Antibody Fv replacements against a halobacterial AsnC family regulator

The target is an AsnC family transcriptional regulator from Halobacteria.

Target sequence: MVEAYVMITAAAGTARTVAETISELDEVSRARIIAGEFDIIAEVEAASNQELLSVVTEDIQSIENVGHTRTCIVLE

Starting Fv, numbered sequentially along each chain: VH: QVQLQQSGAELARPGASVKLSCKASGYIFSFYAMNWVKQRTGQGLEWIGEIRLKRDVIYYNEKFKGKATLTADKSSSTAYMQLSSLTSEDSAVYFCTRLRRGPRGGYSRIRYWGQGTLVTVSA VL: QAVVTQESALTTSPGETVTLTCRSSTGAVTDGYAANWVQEKPDHLFTGLIGGANNRFPGVPARFSGSLIGDKAALTITGAQTEDEAIYFCALIGEDGIVFGGGTKLTVL

In silico complex, binder last:
């Protein structure tokens, strides 16, 4: 079981729509709009690191208006 | 490793009911939808229905409404399908398969399948 | 309801390239996101091969590729092997559920 926080940038004016789309993914428990370098933080759970990578690269990064992502894996 | 282990073969009389099981392992059961599929005579496949465990929603193919009932026990990671009022038309192999749904504009996956459960309905 | 049509049978030889197709009665198979390819080997052994028309699942041999050709989804096996003898189903996944094609029996001689 792997837990991660994924920080996401979104195109101007699209953060709410992008966060809603991310929150609908099976592996995402919550997606919240934040202020700072990134626009959205997503809480992701996956069975393995390989599944986590699949969620980020195949699902999150495929969403219209998603820019960059940064993944922080929970160690504790 | 993702595994879907289905219950053993069923022999039933017309008018009876059977309840099939599909035990999941190797993934977070409650995250994904479970789908059921019928295969008659070793050829075609028919979609029966889907139970979306994360949202607790069930969808049926119209053809199977009243015939099939989908349930699940999240604590045992087991999906169930009950077939009621059995006829010879229900004799088939039944499969469970996990659906991983993609975002809008993405793609959905049916990668993992159970081994099938043979149901034979004989007079 | 949509009807998904596939070739009923195809024969090929080891090393040859073969393409299986999948057509929907309700229109073109659009930008791949709906289409999955599933292999059935003897004794009801089902394995997913491809999702979203062209995304090969981990562990599936590279000789399997998916594409859209015109208004159809296609599964191409480049350099067919004898163990590829199987039935191949196209599945279109949508909001209203899954529609399977009739399956293509591939013989490799």

All structures and binding outcomes here are computer predictions, not measurements.

1. Problem: The starting Fv is the reference, the best design so far. In its CDR-H3, heavy P103 rests against target L25, D59 and I63, while heavy Y107 makes no lasting contact. Is binding gained or reduced with heavy P103L/Y107I? Solution: Greatly reduced, by prediction, and the Fv has no reliable placement on the target. Losing the rigid proline may unsettle the loop, but either replacement could be responsible.

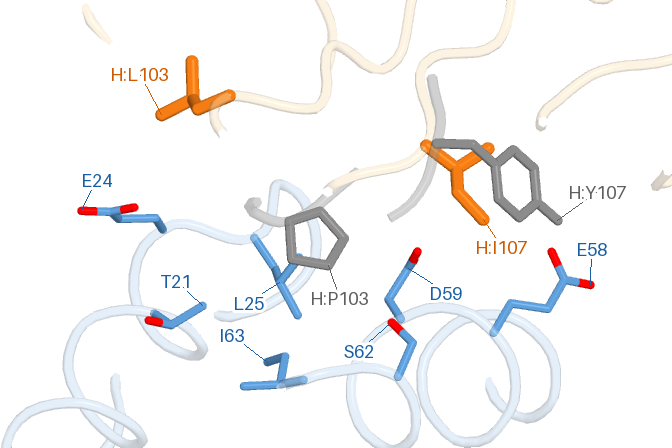
Heavy P103L/Y107I near target L25, D59 and I63, with old side chains gray, new ones orange and target residues blue. Here and below, any dashes link polar atoms that lie close in one sampled model; the text follows the consensus of the predictions, so the two can differ.

2. Problem: Heavy R100, in CDR-H3, forms salt bridges with target E27 and D59 and a hydrogen bond to target S54. Would heavy R100M help or hurt the interaction? Solution: It is predicted to hurt badly, leaving no dependable bound structure. Methionine is long but uncharged, so it probably cannot hold these acidic residues.

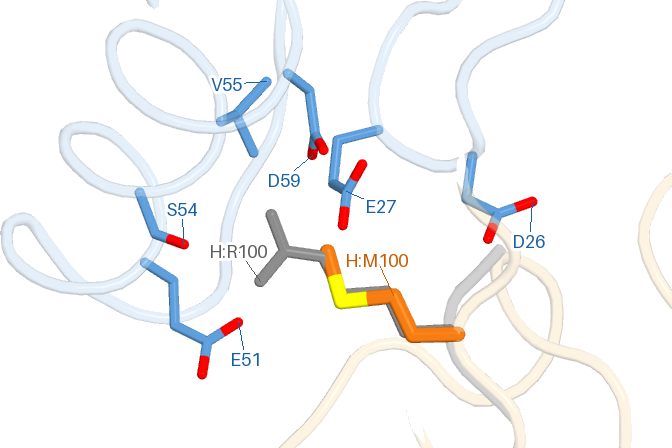
Heavy R100M beside target E27, S54 and D59.

3. Problem: Heavy G102 grazes target L25 and D59, and heavy P103 sits against both and target I63. Does heavy G102P/P103L weaken or strengthen the grip? Solution: It sharply weakens the modelled grip, and the binding position becomes uncertain. Moving proline into the place of a flexible glycine may distort CDR-H3, though neither replacement is tested alone.

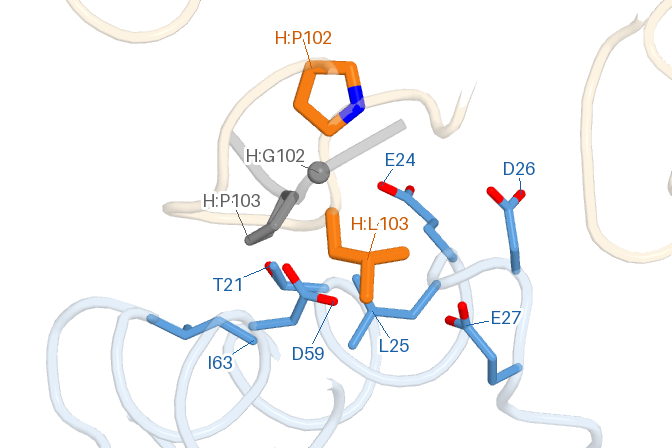
Heavy G102P/P103L with target L25, D59 and I63.

4. Problem: Heavy F31, in CDR-H1, lies against target E27 and E45, while heavy R100 engages target E27, S54 and D59. Is it true that heavy F31H/R100Y would leave binding unaffected? Solution: No, predicted binding drops steeply, and no new contacts can be trusted. Given design 2, losing the arginine's charge may be explanation enough; the histidine's share is unknown.

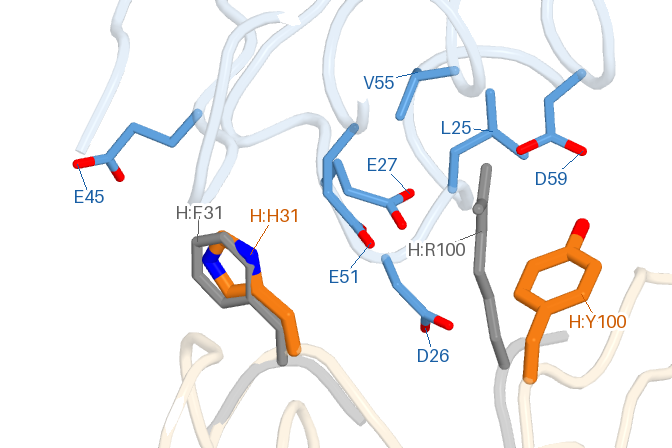
Heavy F31H/R100Y near target E27, E45 and D59.

5. Problem: Heavy R101, in CDR-H3, hydrogen-bonds to target D26 through its own backbone. Claim: heavy R101H binds better than the reference. Agree or disagree? Solution: Disagree; it is expected to bind far worse, with no clear docking arrangement. Histidine could make the same backbone bond, so that contact does not explain the loss. Arginine's charge may supply a broader attraction to this acidic surface.

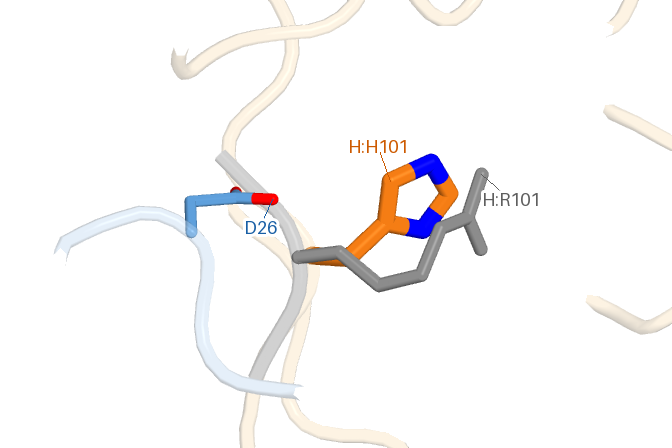
Heavy R101H beside target D26.

6. Problem: Heavy Y32, in CDR-H1, leans on target D26 and E27 and hydrogen-bonds to the latter. Heavy R109, in CDR-H3, forms salt bridges with target E58 and D59. Is binding gained or reduced with heavy Y32E/R109S? Solution: Computed binding is much reduced, and the complex is poorly defined. Adding a negative charge while removing a positive one probably suits these carboxylates badly.

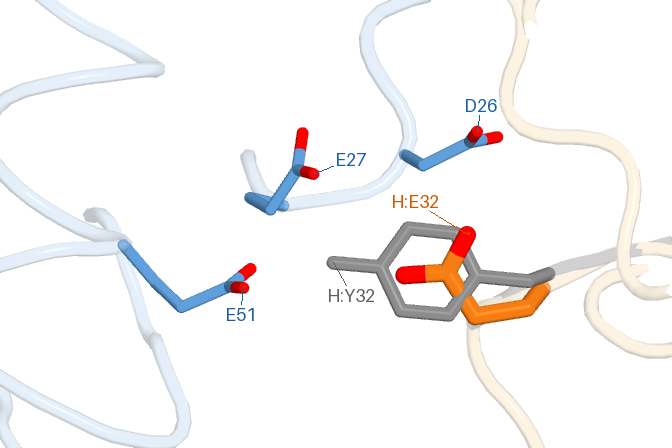
Heavy Y32E with target D26, E27 and E51.

7. Problem: Heavy F31 touches target E27 and E45, and heavy P103 touches target L25, D59 and I63. Would heavy F31Y/P103V help or hurt? Solution: It hurts predicted binding, and the Fv cannot be placed with confidence. Valine stays small and nonpolar but lacks proline's backbone restraint, while tyrosine adds a hydroxyl that needs room. Either could disturb the fit.

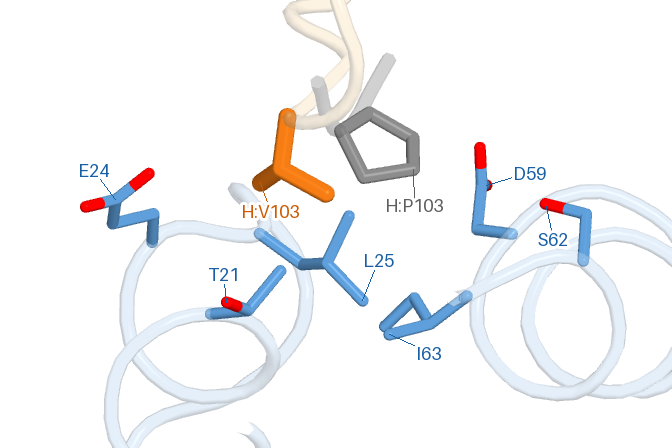
Heavy P103V near target L25, D59 and I63.

8. Problem: Heavy R100 reaches target E27, S54 and D59. Could you advise whether heavy R100N weakens or strengthens the grip? Solution: It greatly weakens the predicted grip, and no convincing complex emerges. Asparagine can form hydrogen bonds but is short and neutral, which suggests that polarity alone cannot stand in for arginine's charge and reach.

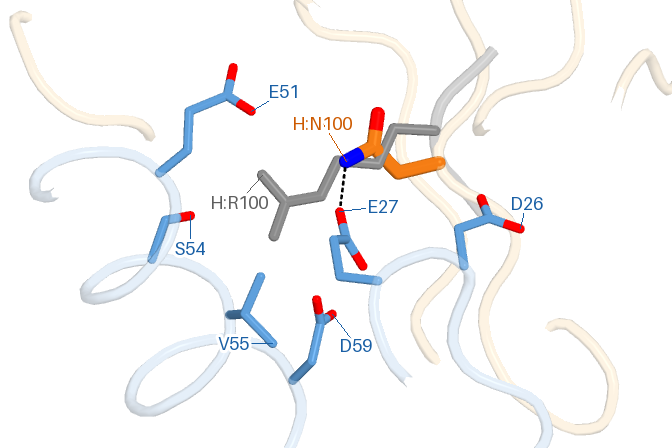
Heavy R100N with target E27, S54 and D59.

9. Problem: The backbone of heavy R101 bonds to target D26. Is it true that heavy R101D would leave binding unaffected? Solution: No, modelled binding falls a long way, and the contacts become uncertain. Aspartate may repel target D26, but the mostly neutral histidine also fares badly, so losing arginine is the likelier common cause.

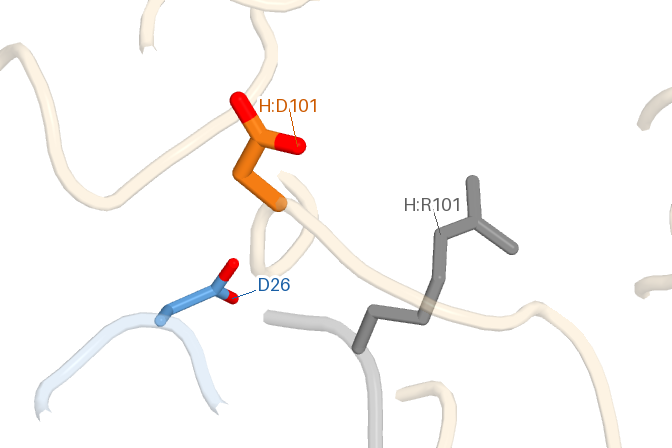
Heavy R101D beside target D26.

10. Problem: Heavy Y32 lies against target D26 and E27, with a hydrogen bond to the latter. Claim: heavy Y32H is a better binder than the reference. Agree or disagree? Solution: Disagree; its predicted binding is far worse, with no settled orientation. Histidine keeps an aromatic ring, but perhaps one too small to reproduce tyrosine's packing and hydrogen bond together.

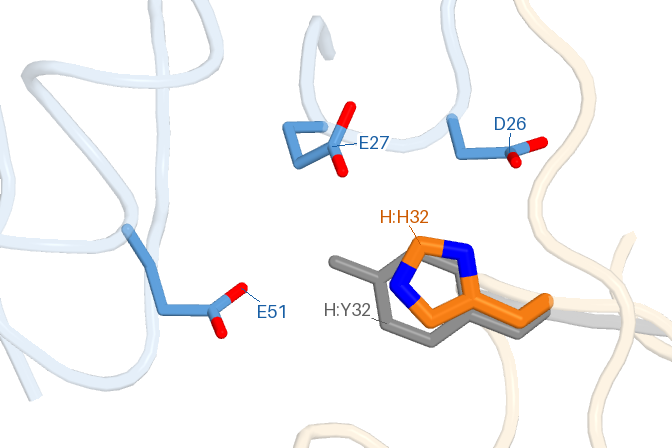
Heavy Y32H near target D26, E27 and E51.

11. Problem: Heavy Y32N puts a small amide in place of that same ring beside target D26 and E27. Is binding gained or reduced? Solution: Sharply reduced in the prediction, which offers no trustworthy interface. As with histidine, a shorter polar side chain seems unable to fill tyrosine's role.

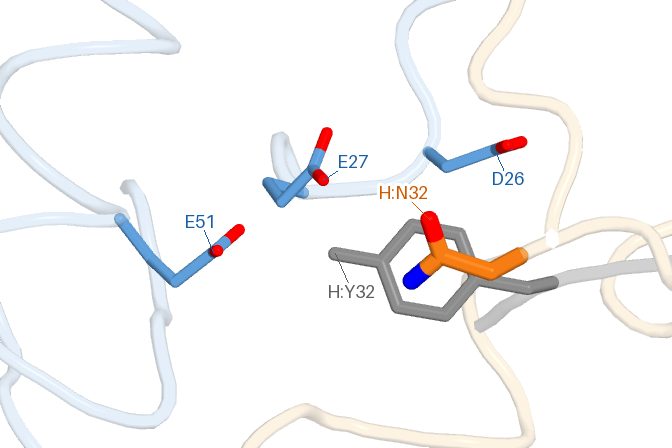
Heavy Y32N with target D26, E27 and E51.

12. Problem: Heavy R100 holds target E27, S54 and D59, whereas heavy Y107 has no regular partner on the target. Would heavy R100M/Y107F help or hurt? Solution: It is expected to hurt severely, and the bound arrangement is unresolved. Heavy R100M is very costly alone, so the missing charge is the likely cause. The starting Fv remains the reference.

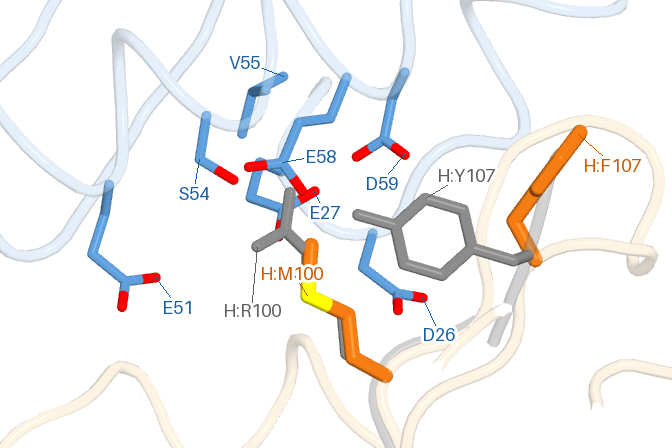
Heavy R100M/Y107F near target E27, S54, E58 and D59.

13. Problem: Heavy I28, in CDR-H1, nestles against target M1 and A46. Does heavy I28T weaken or strengthen the grip? Solution: It strengthens the predicted grip. The smaller, more polar threonine only brushes target M1, so the contacts do not explain the gain. Heavy I28T is carried forward as the new reference.

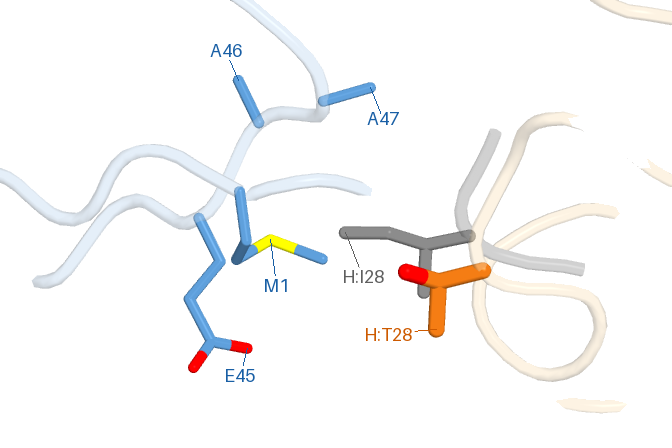
Heavy I28T beside target M1, A46 and A47.

14. Problem: In the reference, heavy T28 skims target M1 and heavy F31 rests on target E45. Is it true that heavy T28I/F31L would leave binding unaffected? Solution: No, predicted binding rises, and this design becomes the reference. The restored heavy I28 meets target M1, A46 and A47, heavy L31 fits against target E27 and E45, and heavy R100 gains a salt bridge to target E58. Only heavy F31L now differs from the start, so it accounts for a large predicted gain over that sequence. Leucine may fit the nonpolar stems of the glutamates better than a broad ring does.

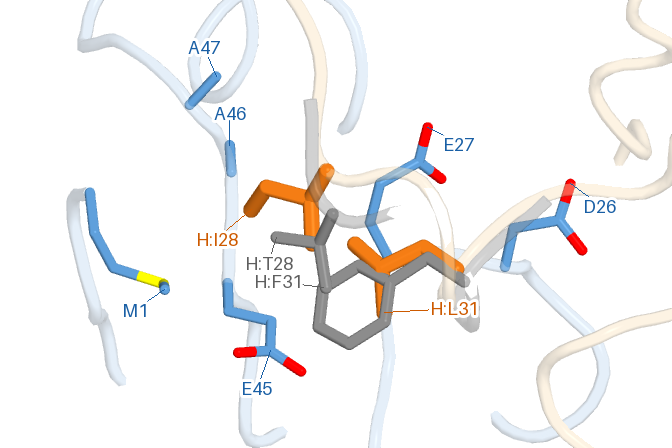
Heavy T28I/F31L with target M1, E27, E45, A46 and A47.

15. Problem: Heavy P103 sits against target L25, D59 and I63. Claim: heavy P103A binds better than the reference. Agree or disagree? Solution: Disagree; it is computed to bind worse. Alanine keeps only the contact with target I63, and heavy R100 loses its salt bridge to target E58. Proline probably both fills this patch and shapes the loop that positions the arginine.

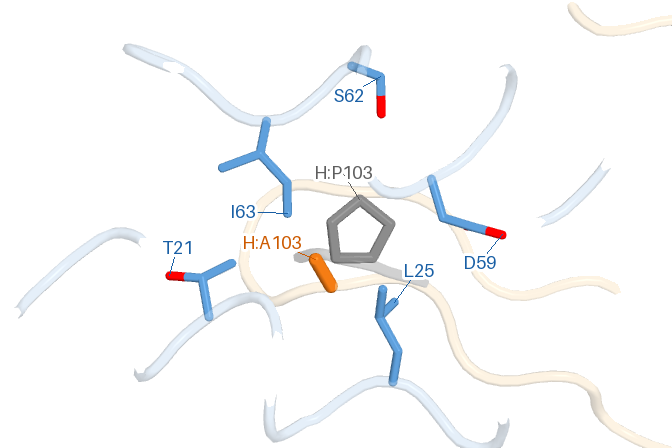
Heavy P103A near target L25, D59 and I63.

16. Problem: Heavy Y32 contacts target D26 and E27, and the backbone of heavy R101 bonds to target D26. Is binding gained or reduced with heavy Y32I/R101L? Solution: Predicted binding is greatly reduced. The Fv docks differently, with heavy I32 against target E24 and heavy L101 making no consistent contact. These nonpolar replacements probably suit the acidic loop poorly, though their effects cannot be separated.

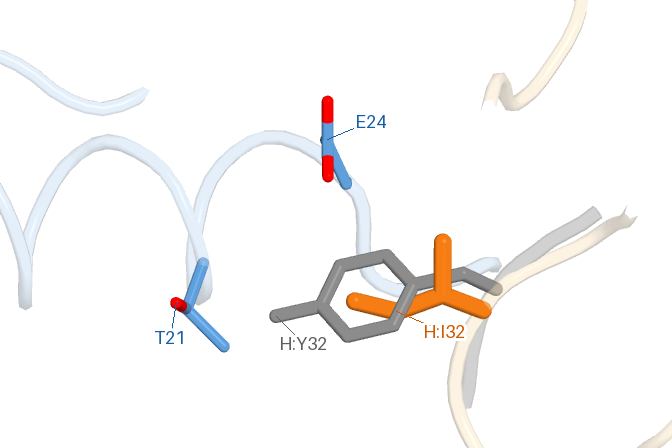
Heavy Y32I beside target T21 and E24.

17. Problem: Heavy R109 forms salt bridges with target E58 and D59. Would heavy R109S alone help or hurt? Solution: It hurts modelled binding badly, leaving the Fv without a credible placement. Serine is presumably too short, and lacks the charge, to engage this acidic helix. The reference stands.

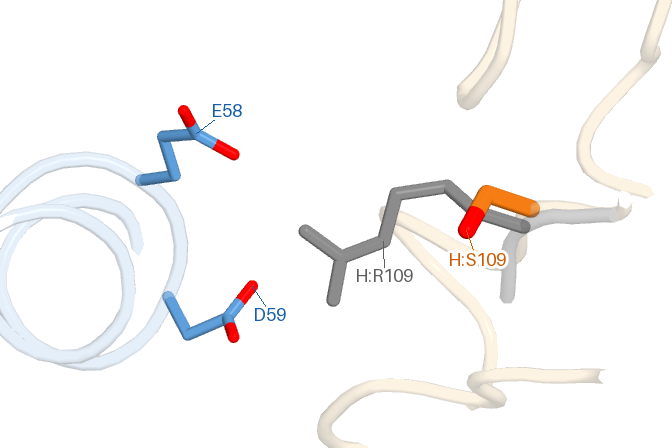
Heavy R109S with target E58 and D59.

The best overall is design 14, whose only net replacement is heavy F31L. It is predicted to bind far better than the start, with moderate confidence in its modelled interface.

Final Fv: VH: QVQLQQSGAELARPGASVKLSCKASGYIFSLYAMNWVKQRTGQGLEWIGEIRLKRDVIYYNEKFKGKATLTADKSSSTAYMQLSSLTSEDSAVYFCTRLRRGPRGGYSRIRYWGQGTLVTVSA VL: QAVVTQESALTTSPGETVTLTCRSSTGAVTDGYAANWVQEKPDHLFTGLIGGANNRFPGVPARFSGSLIGDKAALTITGAQTEDEAIYFCALIGEDGIVFGGGTKLTVL

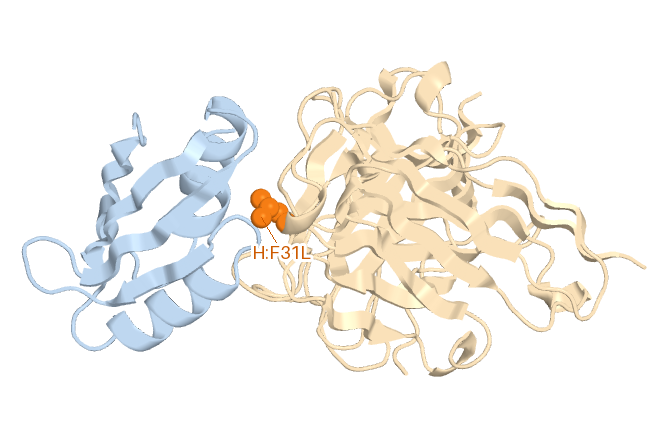
The whole final complex, with the target pale blue, the binder pale orange and the heavy F31L side chain as orange spheres.

The predictions favor a positively charged CDR-H3 against this acidic surface: arginine at heavy 100 for target E27, S54, E58 and D59, at heavy 109 for target E58 and D59, and at heavy 101 near target D26. They also favor proline at heavy 103, against target L25, D59 and I63. Heavy K54, in CDR-H2, hydrogen-bonds to the backbone of target L25, D26 and V28, but no design tests it.

In CDR-H1, the predictions prefer tyrosine at heavy 32 for packing and hydrogen bonding, and leucine over phenylalanine at heavy 31. Heavy 28 is more forgiving: threonine outperforms isoleucine alongside heavy F31 and is untested with heavy L31. The changes to avoid, by prediction, are neutralizing or reversing the charge of those arginines, shortening heavy Y32 and giving up heavy P103.